Sequential Mutation of an Antibody Fv Against a DUF2829 Domain-Containing Protein

The target is a DUF2829 domain-containing protein from Methyloglobulus; the sequence shown may be one domain of it.

Target sequence: MNKSWSDSLKEATRQALQDCWPLSEDGCLHMKNGNGSFGTMRSGDLLDEKWLIKDKKTGAEYLYTSIDELIASGWAVD

The binder is an antibody Fv, a heavy-chain and a light-chain variable domain, numbered sequentially along each chain as shown.

Starting design: VH: EVQLQQSGPELVQPGASVKISCKTSGYSFTRRNMHWVKQSHGKSLEWIGGILPGIGYASYKQSFKDKATLTVDKSSSTAYMELNSLTSEDSAVYYCATRRLKYWGQGTLVTVSA VL: DILLTQSPAILSVSPGERVSFSCRASQSFDVILHWFQQRINGSPRLLIEYISKLVSGIPSRFSGSGSGTDFTLTINSVESEDIADYYCQQHFGSPMTFGSGTKLEIK

Predicted complex (target, then binder):
């Protein structure tokens, strides 16, 4: 069963993507999904407006066309 | 227009604490990150940390984790930084900045005297 | 932490001259580098984002370039109002860091 994120967390996610912050020491923004997955987004990709999430466990890459699509797919800042 | 207005200069004794304010206007306070930067006299700029105002999450440079505390008051669109256990090495100008460091406050001079 | 080394510490030039500021990063890999101006008693002013993108409202005499670990800010024809300190800054990862700065003096 997928978790739906609050409006506050969705807004914070938009802020983090727009501002490319907060980043960890690995140069990535860390993300969580309502389906229980975790992912990372590289700072360079964020600044190029490339909405690419790499799954932390599988290494699978998901490329979204917009911030809205990314959030609608269940991702939020972790 | 975006404005960040910081509180005035502080002259404090060693061991004291100080809380600097950064009042914002001209943008939606909770939609953009706020960062704090230190500049000692004659020296470069040093990032202290940042805060996501919407959820109150703050992250700090390791050397400032025990020195600085970042908070916000959403109702007044104001960000705060508290510096504790002040020493002469904390004497500096402190800036708030937002919009990926595009907009800066005017700076707050903190002087720690003997 | 990514160390940004700026050289020289002081540049002294005549009005109208071309000047270049150097910034070297301690590691490569998509260093996202920005340039700031700070006049005496002023707050930092963002000039260049993403190595080479001129910020709106900044005069076109400013430009940025570079790749790898070596980055340059250039003023094509220096004016007296350009007297200031100049800093590079990286946004690759936490913590954000600034360079040591280069002071521009006008003869």
């Amino acid at each position: 069963m997928n978790k739906s994120w609050s409006d506050s967390l969705k807004e914070a996610t938009r802020q983090a993507l727009q501002d490319c912050w907060p980043l960890s020491e690995d140069g990535c923004l860390h993300m969580k999904n309502g389906n229980g997955s975790f992912g990372t987004m590289r700072s360079g990709d964020l600044l190029d407006e490339k909405w690419l999430i790499k799954d932390k466990k599988t290494g699978a890459e998901y490329l979204y066309t917009s911030i809205d699509e990314l959030i609608a797919s269940g991702w939020a800042v972790d | 227009e975006v404005q960040l207005q910081q509180s005035g200069p502080e002259l404090v004794q060693p061991g004291a604490s100080v809380k600097i304010s950064c009042k914002t206007s001209g943008y939606s306070f909770t939609r953009r990150n706020m960062h704090w930067v230190k500049q000692s006299h004659g020296k470069s700029l040093e990032w202290i940390g940042g805060i996501l105002p919407g959820i109150g999450y703050a992250s700090y440079k390791q050397s400032f984790k025990d020195k600085a505390t970042l908070t916000v008051d959403k109702s007044s669109s104001t960000a705060y930084m508290e510096l504790n256990s002040l020493t002469s090495e904390d004497s500096a100008v402190y800036y708030c900045a937002t919009r990926r460091l595009k907009y800066w406050g005017q700076g707050t001079l903190v002087t720690v005297s003997a | 932490d990514i160390l940004l080394t700026q050289s020289p510490a002081i540049l002294s030039v005549s009005p109208g001259e071309r000047v270049s500021f150097s910034c070297r990063a301690s590691q490569s890999f998509d260093v996202i580098l920005h340039w700031f101006q700070q006049r005496i008693n002023g707050s930092p002013r963002l000039l260049i984002e993403y190595i080479s993108k001129l910020v709106s409202g900044i005069p076109s005499r400013f430009s940025g370039s570079g790749s790898g670990t070596d980055f340059t800010l250039t003023i094509n024809s220096v004016e007296s109002e350009d007297i200031a300190d100049y800093y590079c800054q990286q946004h690759f990862g936490s913590p954000m860091t600034f360079g040591s700065g280069t002071k521009l003096e006008i003869k």

The site on the target combines helical residues from Ser8 to Asp19, the loop from Cys20 to Gly27, Arg42 on a strand, and a second helical stretch from Ser43 to Asp48. It offers acidic residues (Glu11, Asp19, Asp48), one exposed base (Arg42) and a greasy centre around Trp21, Pro22 and Leu47. In the starting model the heavy chain covers Trp21 and the first helix, while the light chain covers the loop and the second helix. Both the structures and the verdicts on binding below come from computation, not from experiment.

Each round mutates the incumbent, the best design so far, and a mutation is carried forward only if the result is predicted to bind better.

1. The first round concerns heavy-chain Lys102 to Ala, in the third heavy-chain loop (CDR-H3). Lys102 has no steady contact with the target. The mutation is predicted not to change binding, and the incumbent stands. Ala102 touches nothing either, which fits a side chain that does little at this interface.

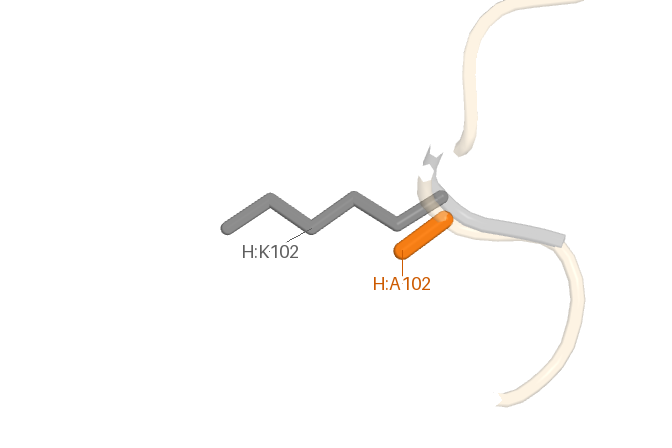
Heavy-chain Lys102 to Ala, old side chain gray and new one orange; no target residue is close enough to be drawn. In every panel, a dashed line is a polar contact in that particular model; the text follows the consensus of the predictions, so the two can differ.

2. Heavy-chain Leu52 to Tyr alters the second heavy-chain loop (CDR-H2), where Leu52 packs against the target's Trp21 and Pro22. Taken alone, the variant is predicted to bind about as tightly as the incumbent, which is kept. Tyr52 holds both contacts and adds Ala12, but heavy-chain Tyr57 loses Pro22. Gain and loss may roughly cancel.

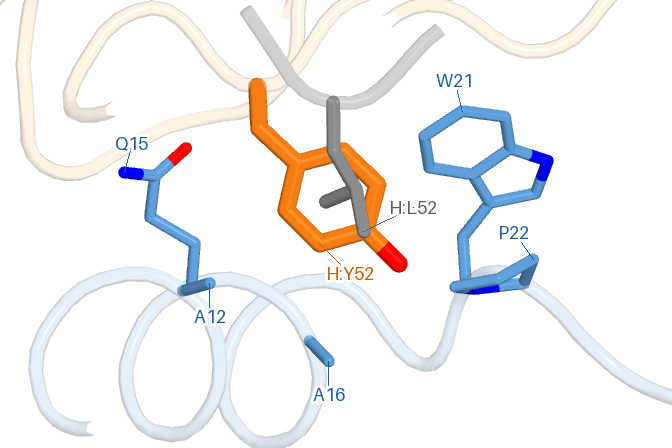
Heavy-chain Leu52 to Tyr, with the target's Ala12, Gln15, Ala16, Trp21 and Pro22 in blue.

3. Heavy-chain Arg100 to Pro is built from the same incumbent. In CDR-H3, the Arg100 side chain hydrogen-bonds to the backbone of the target's Gln18 and packs on Asp19. Toward the target, the variant is the weaker binder by prediction, and it is set aside. The model finds no reliable placement for Pro100. Proline has neither the charge nor the hydrogen-bonding side chain of arginine, a likely reason for the loss.

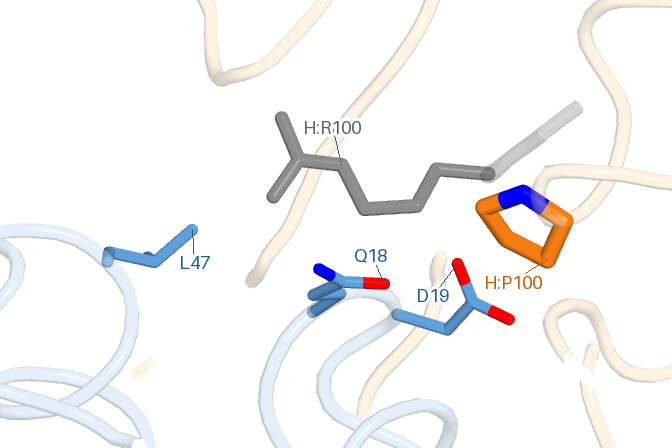
Heavy-chain Arg100 to Pro, with the target's Gln18, Asp19 and Leu47 in blue.

4. Heavy-chain Leu52 to Met returns to the CDR-H2 position that packs on the target's Trp21 and Pro22. The computed verdict is beneficial, and Met52 enters the incumbent. It keeps both contacts and extends to Ala12, Gln15 and Ala16. Methionine is long, flexible and nonpolar, which probably lets it cover more of this surface than leucine does.

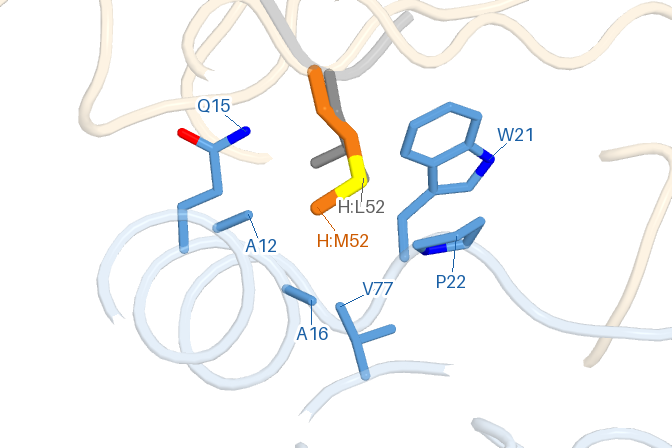
Heavy-chain Leu52 to Met, with the target's Ala12, Gln15, Ala16, Trp21, Pro22 and Val77 in blue.

5. Light-chain Ile32 to Phe falls in the first light-chain loop (CDR-L1), where Ile32 packs on the target's Gly44 and Leu47. By the model's reckoning, the variant is a weaker binder than the incumbent, which is retained. Phe32 keeps Leu47 and gains Cys20 and Ser43, yet heavy-chain Arg100 loses Leu47 and light-chain Phe92 loses Asp26. The larger ring may disturb its neighbours.

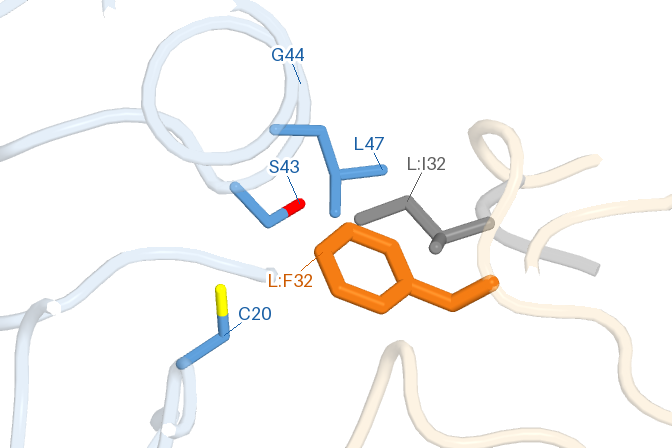
Light-chain Ile32 to Phe, with the target's Cys20, Ser43, Gly44 and Leu47 in blue.

6. Next is light-chain Ser94 to Phe, in the third light-chain loop (CDR-L3). Ser94 packs on the target's Ser24 and shares a backbone-to-backbone hydrogen bond with it. The mutation is predicted to hurt binding and is not kept. Phe94 makes only glancing contact with Leu23, Ser24 and Glu25, and the hydrogen bond is gone. A bulky ring seems poorly suited to a place where a small residue sits close.

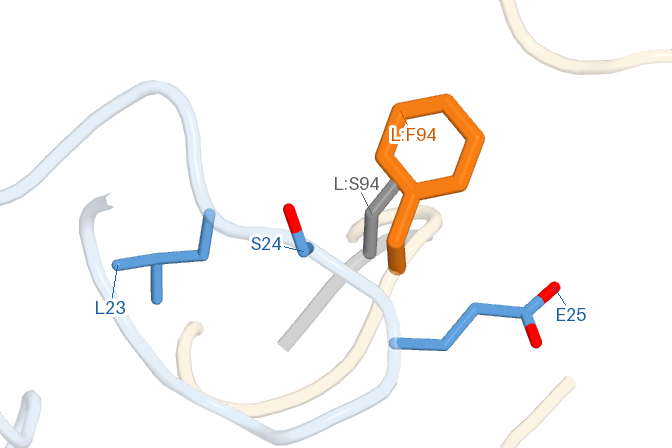
Light-chain Ser94 to Phe, with the target's Leu23, Ser24 and Glu25 in blue.

7. Heavy-chain Arg32 to Tyr affects the first heavy-chain loop (CDR-H1), where Arg32 packs on the target's Asp19 and forms a salt bridge with it. Taken alone, the variant is predicted to bind less tightly than the incumbent, which remains in place. Tyr32 only grazes Gln15. Losing a positive charge opposite an acidic residue is the probable cost.

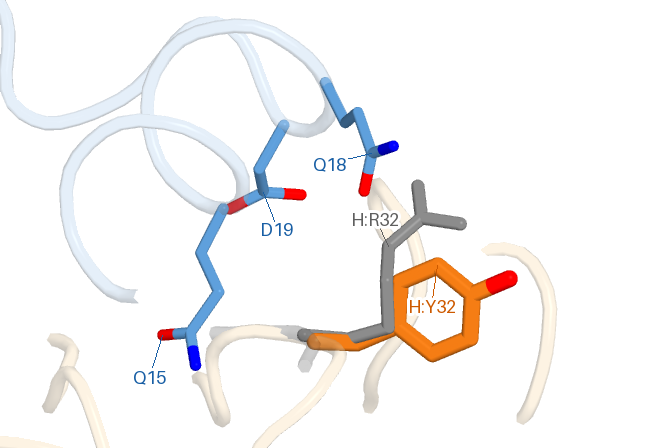
Heavy-chain Arg32 to Tyr, with the target's Gln15, Gln18 and Asp19 in blue.

8. Two mutations are combined here: heavy-chain Ile55 to Phe and light-chain Asp30 to Lys. Ile55, in CDR-H2, packs on the target's Ser8 and Ala12; Asp30, in CDR-L1, forms a salt bridge with Arg42. Toward the target, the double variant is modelled as neither stronger nor weaker, so neither mutation is adopted. Phe55 packs on Leu9 and Ala12, whereas Lys30 gives up the salt bridge and rests on Gly44. A gain at one position may hide a loss at the other, but this round cannot show it.

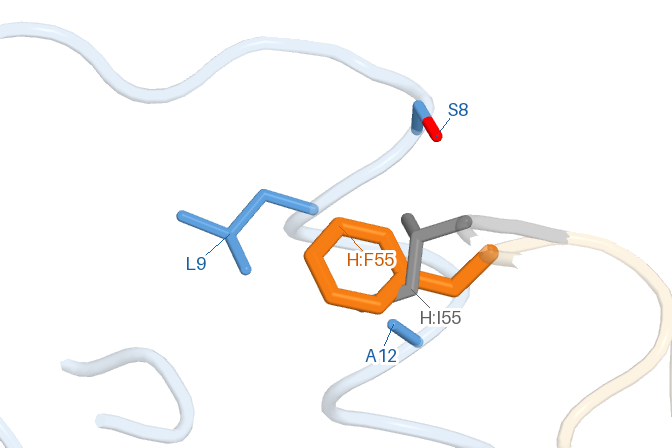
Heavy-chain Ile55 to Phe, from the double variant, with the target's Ser8, Leu9 and Ala12 in blue.

9. Another pair follows: heavy-chain Arg100 to Tyr and light-chain Phe92 to Met. Arg100 hydrogen-bonds to the backbone of the target's Gln18 and packs on Asp19 and Leu47. Phe92, in CDR-L3, packs on Asp26 and Gly27, and its backbone hydrogen-bonds to Ser43. The computed verdict is detrimental, and the incumbent is unchanged. Neither new side chain is placed with confidence. The loss cannot be divided between them, though Tyr100 does remove a positive charge beside Asp19.

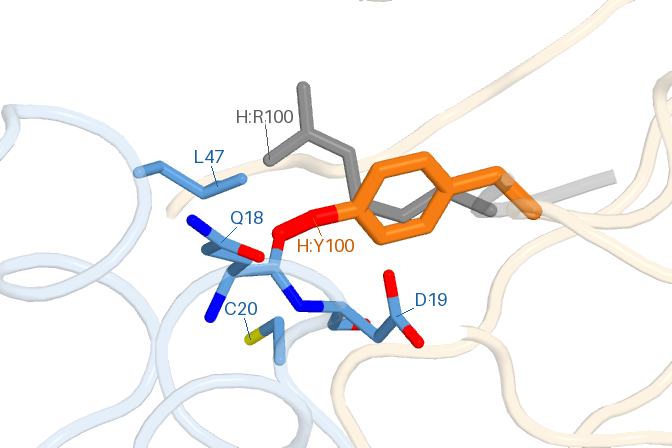
Heavy-chain Arg100 to Tyr, from the double variant, with the target's Gln18, Asp19, Cys20 and Leu47 in blue.

10. Heavy-chain Arg31 to Tyr, in CDR-H1, is paired with heavy-chain Ser59 to Glu, in CDR-H2. Arg31 lies near the target's Arg14, a like charge, and Ser59 packs on Trp21. By the model's reckoning, the variant is as good a binder as the incumbent, which is kept. Tyr31 lightly touches Glu11, Gln15 and Gln18, while Glu59 stays on Trp21. Neither mutation's own effect can be read from the pair.

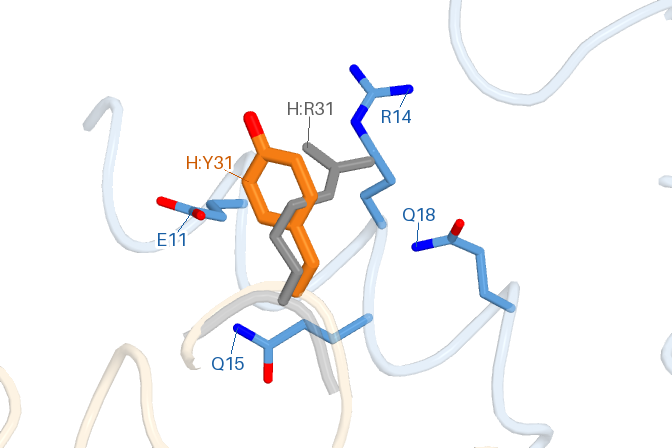
Heavy-chain Arg31 to Tyr, from the double variant, with the target's Glu11, Arg14, Gln15 and Gln18 in blue.

11. Attention returns to CDR-H2 with heavy-chain Ile55 to Tyr, where Ile55 packs on the target's Ser8 and Ala12. The mutation is predicted to help binding, and Tyr55 joins Met52 in the incumbent. It keeps both contacts and adds Leu9. An aromatic ring offers more surface to this helix than isoleucine does, a plausible source of the gain even though some CDR-H1 contacts with Gln15 and Asp19 disappear.

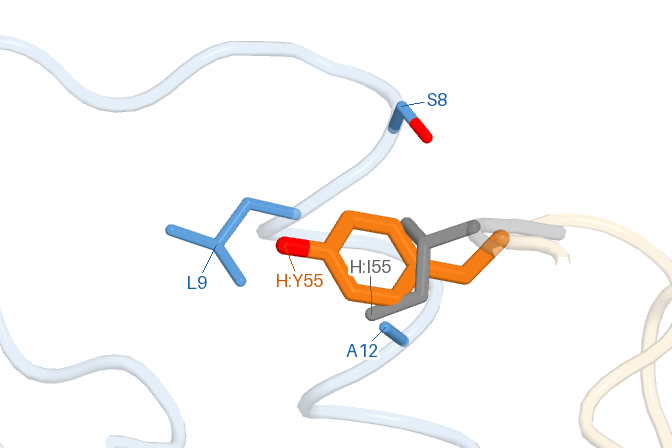
Heavy-chain Ile55 to Tyr, with the target's Ser8, Leu9 and Ala12 in blue.

12. Light-chain Lys53 to Arg, in the second light-chain loop (CDR-L2), is combined with light-chain Phe92 to Tyr. Lys53 has no steady contact; Phe92 packs on the target's Asp26 and Gly27. Taken together, the two are predicted to bind more tightly than the incumbent, and both are carried forward. Arg53 forms a salt bridge with Asp48 and hydrogen-bonds to the backbone of Leu47. Tyr92 keeps its packing and adds a side-chain hydrogen bond to the backbone of Asp26. Both changes look favourable, but their shares are not separated.

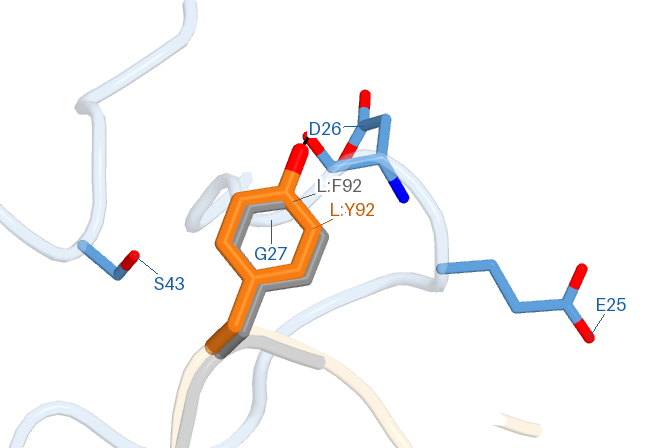
Light-chain Phe92 to Tyr, from the double variant, with the target's Glu25, Asp26, Gly27 and Ser43 in blue.

13. Light-chain Asp30 to Ser, built from the new incumbent, removes the CDR-L1 residue that forms a salt bridge with the target's Arg42. Toward the target, it is the weaker binder by prediction, and Asp30 stays. Ser30 finds no steady contact. The simplest inference is that Arg42 is left without its opposite charge.

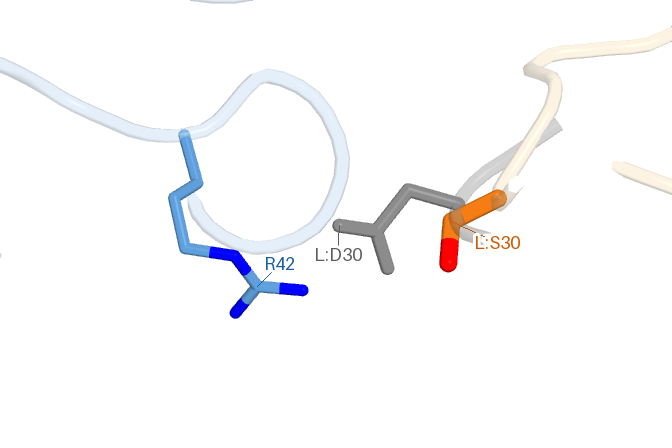
Light-chain Asp30 to Ser, with the target's Arg42 in blue.

14. Heavy-chain Gly50 to Ser, at CDR-H2, is tried with light-chain Phe29 to Leu, in CDR-L1. Gly50 lies at the edge of contact with the target's Trp21, and Phe29 has no steady contact. The computed verdict is strongly detrimental, and both mutations are dropped. Neither new residue is placed reliably. The contacts do not explain so large a drop, nor show which mutation causes it.

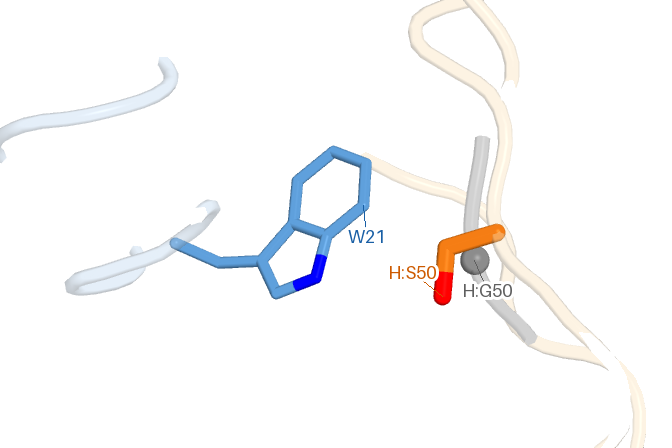
Heavy-chain Gly50 to Ser, from the double variant, with the target's Trp21 in blue.

15. Light-chain Tyr92 to Lys tests the CDR-L3 residue that packs on the target's Asp26 and Gly27 and hydrogen-bonds to the backbone of Asp26 and, through its own backbone, to Ser43. By the model's reckoning, the variant is a weaker binder than the incumbent, which keeps Tyr92. Lys92 has only loose contact with Leu23, Ser24, Gly27 and Ser43. Its positive charge apparently does not make up for the lost aromatic packing.

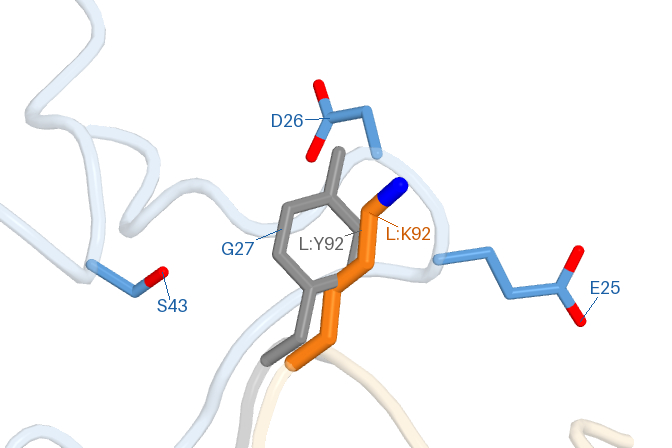
Light-chain Tyr92 to Lys, with the target's Glu25, Asp26, Gly27 and Ser43 in blue.

16. Heavy-chain Arg32 to His revisits the CDR-H1 residue that packs on the target's Asp19 and forms a salt bridge with it. The mutation is predicted to leave binding unchanged, and the incumbent keeps Arg32. His32 still hydrogen-bonds to Asp19. A polar partner for Asp19 may be enough here, which would also fit the weaker result with tyrosine, whose contact with Asp19 is lost.

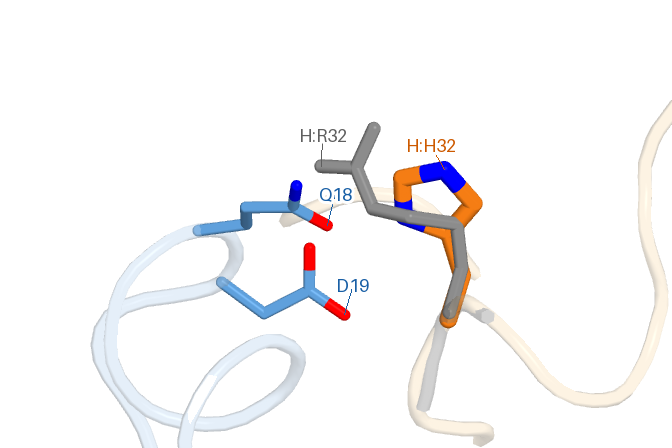
Heavy-chain Arg32 to His, with the target's Gln18 and Asp19 in blue.

17. Heavy-chain Arg100 to Gln again changes the CDR-H3 residue that hydrogen-bonds to the backbone of the target's Gln18 and packs on Asp19 and Leu47. Taken alone, the variant is predicted to bind far less tightly than the incumbent, and Arg100 remains. Gln100 still hydrogen-bonds to the backbone of Gln18, and now of Asp19, but loses Leu47 and the positive charge. That charge probably matters, though the contacts account for only part of so large a drop.

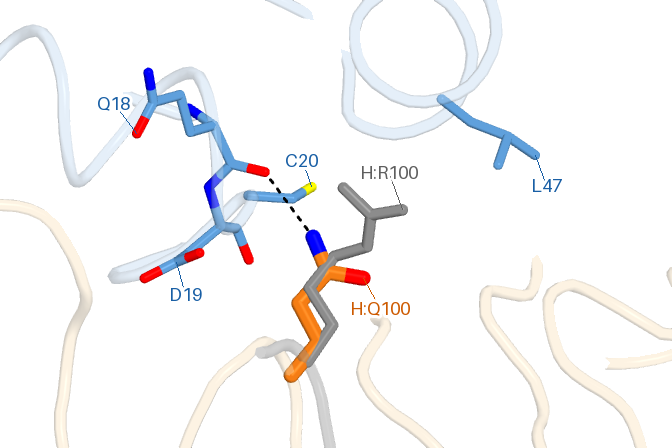
Heavy-chain Arg100 to Gln, with the target's Gln18, Asp19, Cys20 and Leu47 in blue.

The best design is therefore the incumbent from round 12, carrying heavy-chain Leu52 to Met and Ile55 to Tyr and light-chain Lys53 to Arg and Phe92 to Tyr. It is predicted to bind far better than the starting design, with moderate confidence in its modelled interface.

Final design: VH: EVQLQQSGPELVQPGASVKISCKTSGYSFTRRNMHWVKQSHGKSLEWIGGIMPGYGYASYKQSFKDKATLTVDKSSSTAYMELNSLTSEDSAVYYCATRRLKYWGQGTLVTVSA VL: DILLTQSPAILSVSPGERVSFSCRASQSFDVILHWFQQRINGSPRLLIEYISRLVSGIPSRFSGSGSGTDFTLTINSVESEDIADYYCQQHYGSPMTFGSGTKLEIK

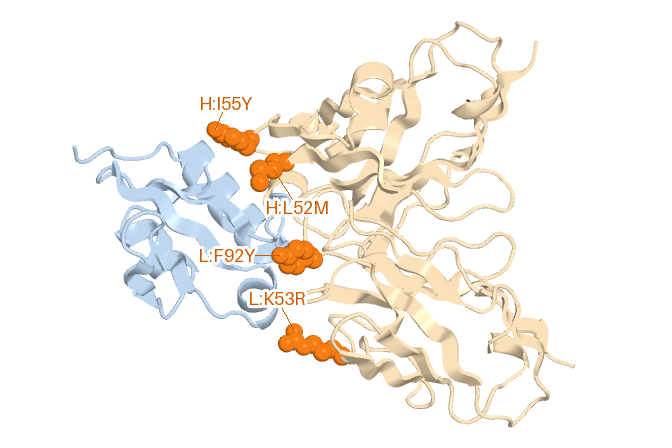
The whole final complex, target pale blue and binder pale orange, with the side chains that differ from the start as orange spheres.

What this target wants from a binder can be stated only as what the predictions favor. On the heavy chain, they favor a long, flexible, nonpolar side chain at position 52, over Trp21, Pro22 and the first helix, and tyrosine at 55, against Ser8, Leu9 and Ala12. Arginine at 100 is preferred near Gln18, Asp19 and Leu47: glutamine and proline each weaken predicted binding, as does tyrosine when paired with a light-chain change. Position 32 appears to need a polar partner for Asp19, with arginine and histidine predicted to be about equivalent.

On the light chain, the predictions favor an acid at position 30 to meet Arg42, a compact nonpolar residue at 32 beside Leu47, and a small one at 94 near Ser24. Tyrosine at 92 is preferred to lysine against Asp26 and Gly27; its advantage over phenylalanine was seen only together with arginine at 53, which reaches Asp48. The patterns to avoid are lost charge pairing at Arg42 or Asp19, and added bulk at light-chain 32 or 94. Changing heavy-chain Gly50 and light-chain Phe29 together is also best avoided, although which one does the harm remains open.